# Mutating a minibinder against an iron-molybdenum cofactor biosynthesis protein

The target is a dinitrogenase iron-molybdenum cofactor biosynthesis domain-containing protein, or possibly one domain of it. Its site comprises three short stretches of loop and helix.

Target sequence: MKKRILVPIEEPRGMESRIFEHFGRTPYFALLELGEGGEILRIEFPPNEGGHSGGFTHDWVLKLSPEIVLVRGMGPRGLGRLKSAGISVFQTDDETLKDAVAAFVQGRLRELAVPCHTENGHDCHRNRG

Starting binder, 92 residues: SLRRKSMRLKVPLVNIKEPELRAMLKAIVDKAKNGELPPGIEVSVSYDEYGNELVEIVVYGAPDKEYESEDLDDDEIYQLFRYILDKYGIKV

On the target, these stretches run from His22 to Arg25, Gly51 to His58, and Gly75 to Gly78. The binder meets them mainly with its second helix. Each candidate is built from, and compared with, the best design so far, called the incumbent. All structures and outcomes here are computed, with no experimental check.

## Q79E

Is Q79E worth making?

Result: Probably, yes. A large gain in binding is predicted, and this candidate becomes the incumbent. In the binder's second helix, Gln79 hydrogen-bonds to the target's Gly24 backbone and Thr57. Glu79 gives up the Gly24 bond but keeps those to Thr57's backbone and side chain, and nestles against Gly24, Phe56 and Thr57. Binder Asp73 also gains contact with target Gly75 and Arg77. A charged hydrogen-bond acceptor may suit this arginine-flanked spot better than an amide.

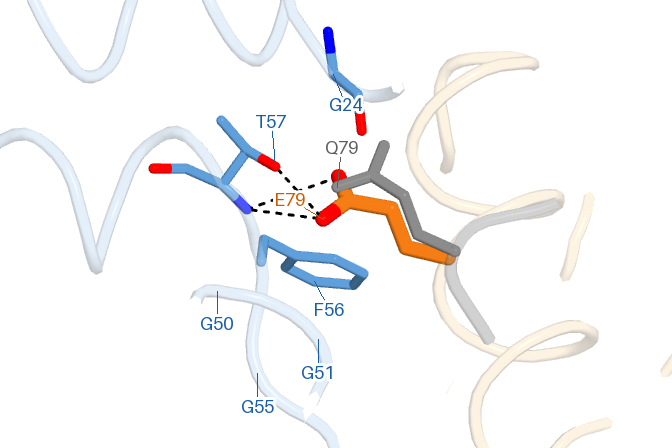
Q79E near target Gly24, Phe56 and Thr57, with the old side chain gray, the new one orange and target residues blue. Dashes in these pictures mark polar contacts in a single prediction; the text goes by what most predictions agree on, which may be fewer bonds.

## Y78W

Would Y78W hurt the binder's grip?

Result: Yes, predicted binding weakens, so the incumbent stays. Either ring at this second-helix position lies against target Arg25, but binder Asp73 loses its backbone hydrogen bonds with target Arg77 and Gly78. The larger ring may shift the binder slightly.

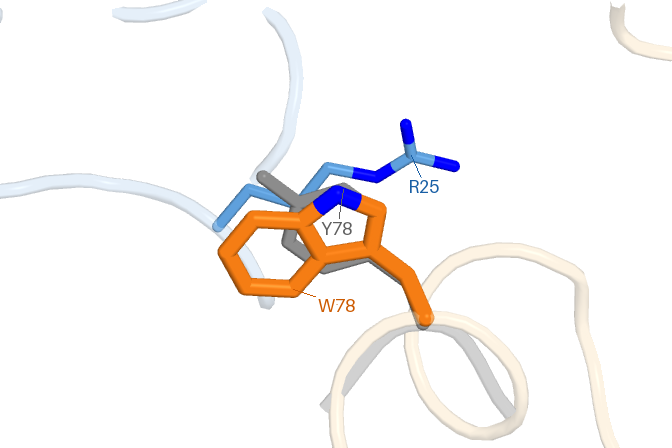
Y78W beside target Arg25.

## A62E

Does A62E make the binder stick better?

Result: No, predicted binding is much worse. The binder's loop residue Ala62 has no lasting target contact, and the candidate has no reliable bound arrangement. Contacts do not explain the loss.

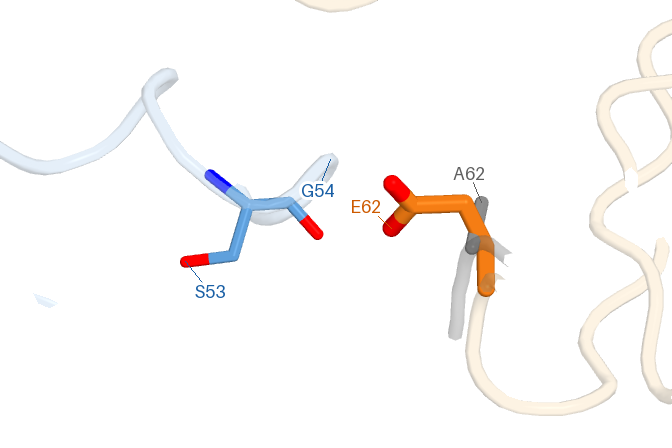
A62E laid onto the earlier pose, near target Ser53 and Gly54.

## L72D

Determine whether binding rises after L72D.

Result: No, it is predicted to fall. The binder's loop residue Leu72 grazes target Phe56 and Arg77, whereas Asp72 only brushes Pro76. Binder Glu70 gains a salt bridge to target Arg77, but Asp73 loses its hold on that residue and Gly75. The added charge may rearrange the loop, and the new contacts apparently do not compensate.

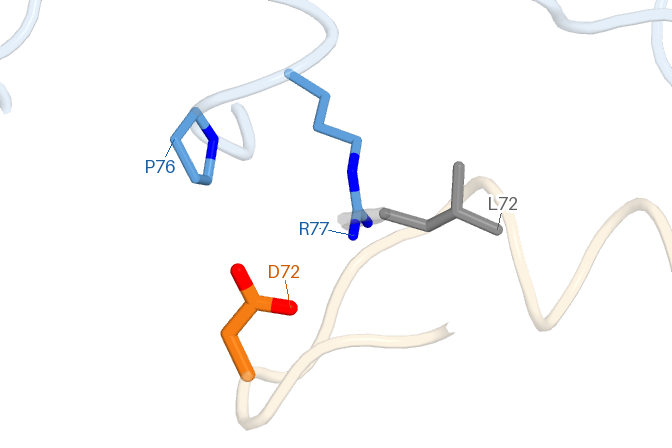
L72D near target Pro76 and Arg77, with the old binder laid onto the new pose.

## G40S

Is G40S a worthwhile change?

Result: Probably not; binding is predicted to drop sharply, with no dependable pose. Binder Gly40 lies in a loop without steady target contact. Glycine allows backbone angles that serine disfavors, so the cause may lie in the binder's own fold.

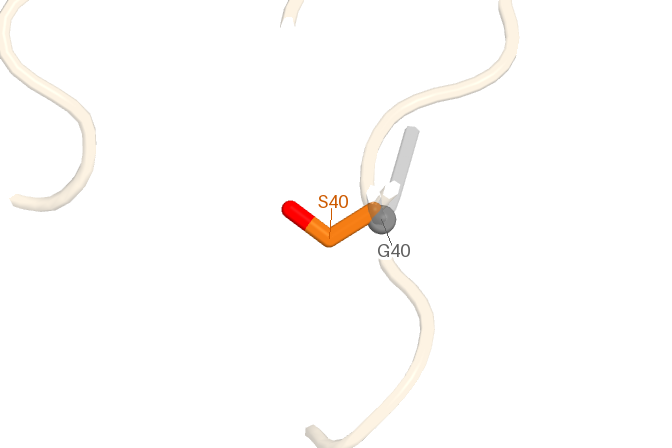
G40S laid onto the earlier pose, with no target residue close enough to draw.

## E68D

Would E68D loosen the binder's hold?

Result: No, predicted binding holds about steady, and the incumbent stays. The mutation shortens a side chain on the binder's fourth strand while keeping its charge, and neither version engages the target consistently.

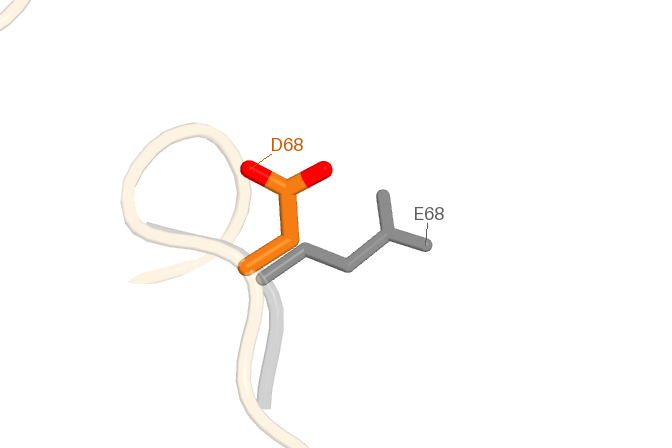
E68D, with no target residue close enough to draw.

## D75N

Does D75N help the binder stick?

Result: No, modelled binding is far worse. In the binder's second helix, Asp75 rests on target Gly24, hydrogen-bonds to its backbone and forms a salt bridge with Arg25. With Asn75, no convincing pose emerges. Asparagine is similar in size but neutral, which suggests that the charge matters.

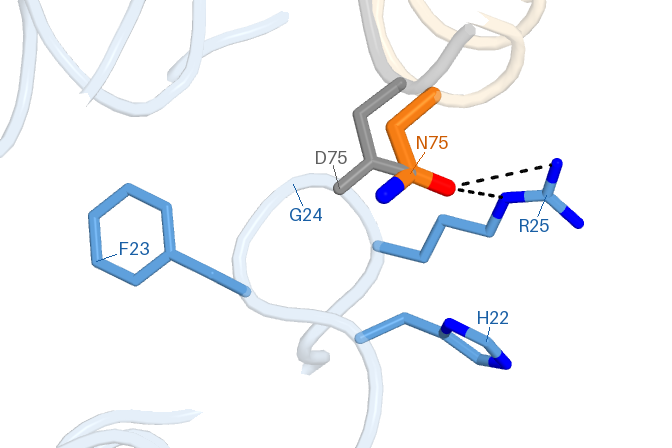
D75N near target His22, Phe23, Gly24 and Arg25.

## E79Y/Y83E

Determine whether binding rises after E79Y/Y83E.

Result: No, it is predicted to fall steeply, leaving the pose uncertain. Both mutations lie in the binder's second helix. One puts a bulky ring where Glu79 bonds to target Thr57; the other replaces the Tyr83 ring, which lies on target Ser53 and Gly54, with an acid. Either or both could be responsible.

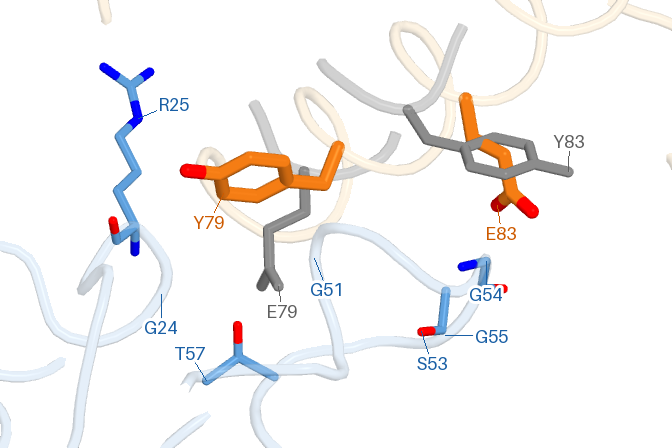
E79Y/Y83E near target Gly24, Ser53, Gly54 and Thr57.

## Y67F/E76D

Is Y67F/E76D worth adopting?

Result: Probably not; a large loss of binding is predicted. On the binder's fourth strand, Phe67 touches target Phe56 as Tyr67 does. In the second helix, Asp76 keeps Glu76's salt bridge to target Arg77 but no longer reaches His58. Binder Asp73 also loses contact with target Gly75 and Arg77. The shorter acid is a plausible cause, but neither mutation is tested alone.

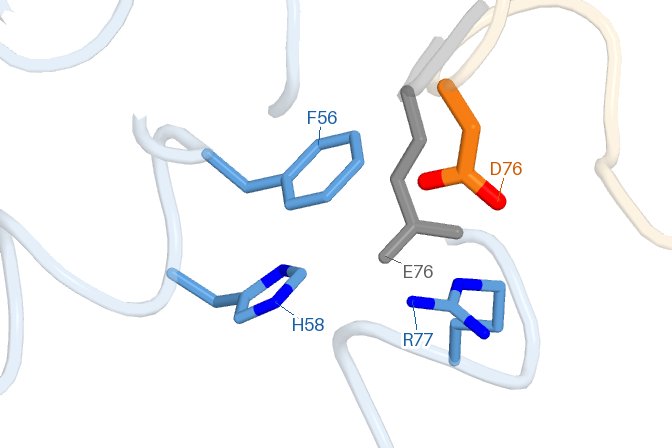
E76D beside target Phe56, His58 and Arg77.

## D73E/Y83E

Would D73E/Y83E weaken the binder's grip?

Result: Yes, predicted binding weakens greatly, and no trustworthy pose is found. The binder's loop residue Asp73 hydrogen-bonds to the backbone of target Arg77 and Gly78, a fit that a longer acid might spoil. The candidate also loses the Tyr83 ring against target Ser53 and Gly54, so the effects cannot be separated.

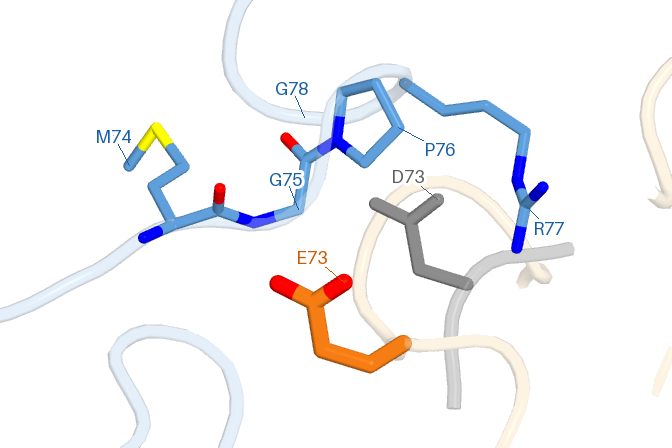
D73E beside the target stretch from Met74 to Gly78.

## D75E

Does D75E make the binder hold on better?

Result: No, computed binding is much worse. Binder Glu75 keeps the charge but loses Asp75's contacts with target Gly24 and Arg25, bonding instead to the target's Gly75 backbone. Together with D75N, this suggests that the position needs both negative charge and short reach.

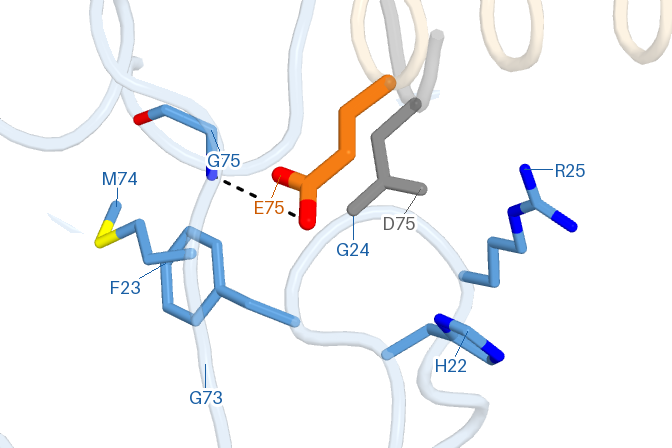
D75E among target residues including Gly24, Arg25 and Gly75.

## Y78L

Determine whether binding rises after Y78L.

Result: No, a steep fall is predicted, with no reliable docking. Binder Tyr78 lies against target Arg25. A flat aromatic ring can stack with arginine's charged group, which branched leucine probably cannot match.

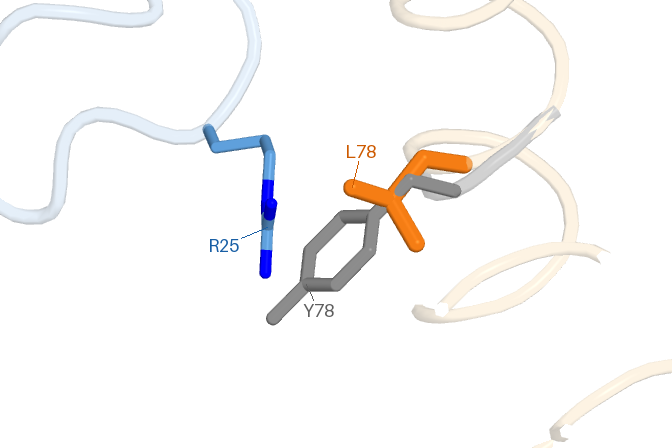
Y78L beside target Arg25.

## E79M

Is E79M worth making?

Result: Probably not; binding is predicted to fall. Binder Met79 only skims the target around Gly24, Phe56 and Thr57, without Glu79's hydrogen bonds to Thr57. Some packing appears elsewhere, but binder Asp73 loses its bonds to target Arg77 and Gly78. This spot seems to want polar partners more than hydrophobic bulk.

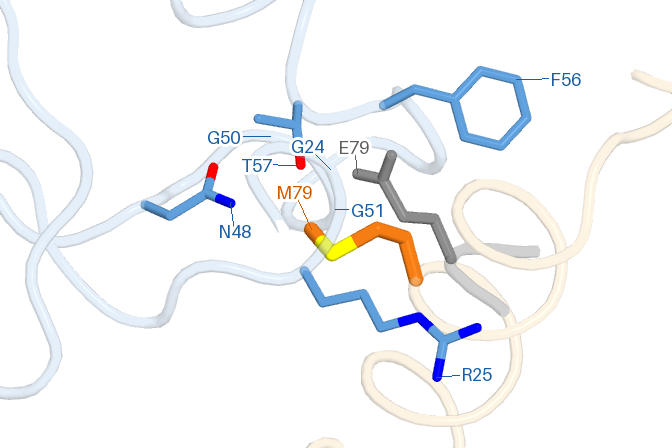
E79M near target Gly24, Phe56 and Thr57.

## D74P

Would D74P hurt the binder's grip?

Result: No, predicted binding improves, and this candidate, which retains Q79E, becomes the incumbent. Binder Asp74 and Pro74 both merely graze target Arg25, so contacts do not explain the gain. Proline often suits the start of a helix, and here it may steady the second helix between Asp73 and Asp75.

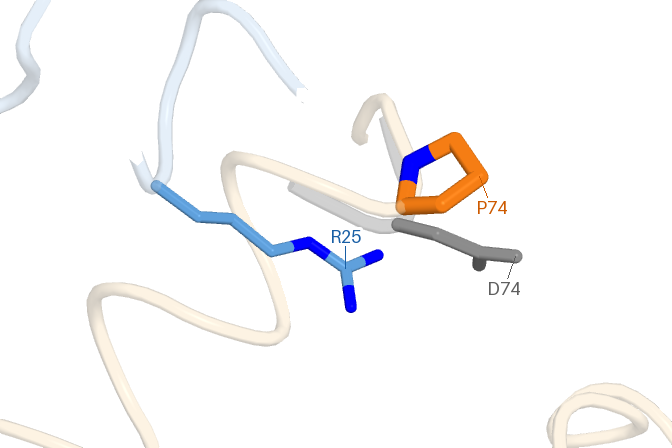
D74P near target Arg25.

## E53I

Does E53I make the binder stick better?

Result: No, predicted binding stays roughly where it is, and the mutation is not kept. Isoleucine generally suits strands, but this position on the binder's third strand has no sustained target contact with either residue.

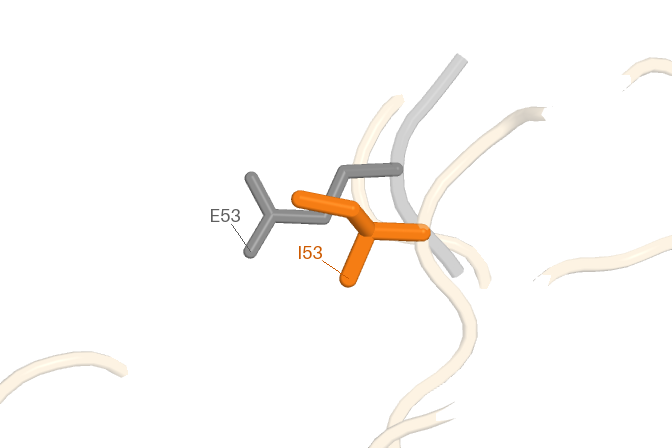
E53I, with no target residue close enough to draw.

## A62E/Y78W

Determine whether binding rises after A62E/Y78W.

Result: Yes, it is predicted to rise, and this candidate becomes the incumbent. In the binder's loop, Glu62 hydrogen-bonds to target Ser53, a contact Ala62 lacks. Binder Trp78 lies against target Arg25 as tyrosine does, while binder Tyr83 loses contact with target Gly54. Each mutation alone lowers predicted binding in the earlier design without Pro74. The reversal could reflect their pairing, the proline or both, so neither can take the credit.

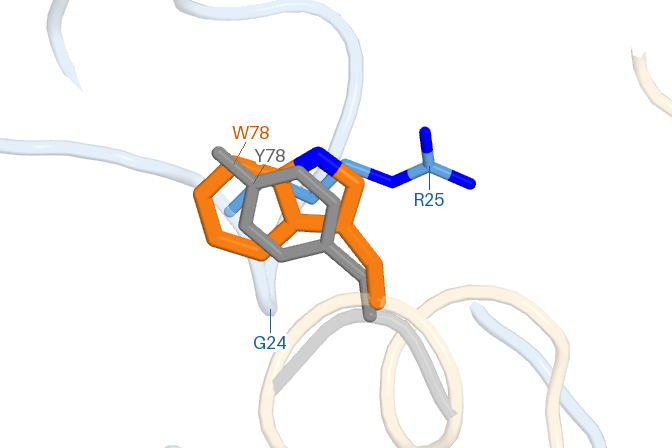
Y78W beside target Gly24 and Arg25.

## What the target wants

The best design carries A62E/D74P/Y78W/Q79E and is predicted to bind far better than the starting binder.

Final sequence: SLRRKSMRLKVPLVNIKEPELRAMLKAIVDKAKNGELPPGIEVSVSYDEYGNELVEIVVYGEPDKEYESEDLDPDEIWELFRYILDKYGIKV

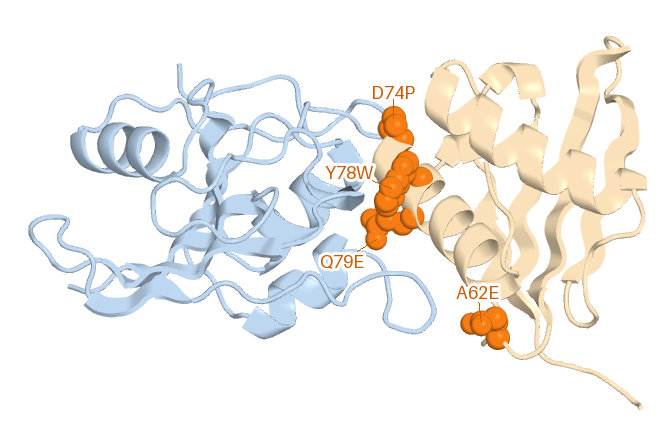
The final complex, with the target pale blue, the binder pale orange and side chains that differ from the start shown as orange spheres.

The predictions favor precisely placed acids on the binder. Glu79, which brings a large gain on its own, bonds to target Thr57. The short Asp75 engages target Gly24 and Arg25, with binder Glu18 and Glu20 adding salt bridges to that arginine. Binder Asp73 meets the backbone of target Arg77 and Gly78, a hold that slips in several weaker candidates. Binder Glu76 spans target His58 and Arg77.

Around these acids, the predictions favor an aromatic ring at binder position 78 against target Arg25, and proline at 74. Binder Tyr67, Leu80 and Tyr83 cover target His52, and the first two also touch Phe56. Glu62 and Trp78 are supported only as a pair alongside Pro74.

The predictions argue against neutralizing or lengthening binder Asp75, placing methionine at 79 or leucine at 78, and replacing Leu72 with aspartate or Gly40 with serine. Mutations at 67, 73, 76 and 83 also call for caution, although their losses appear only in pairs.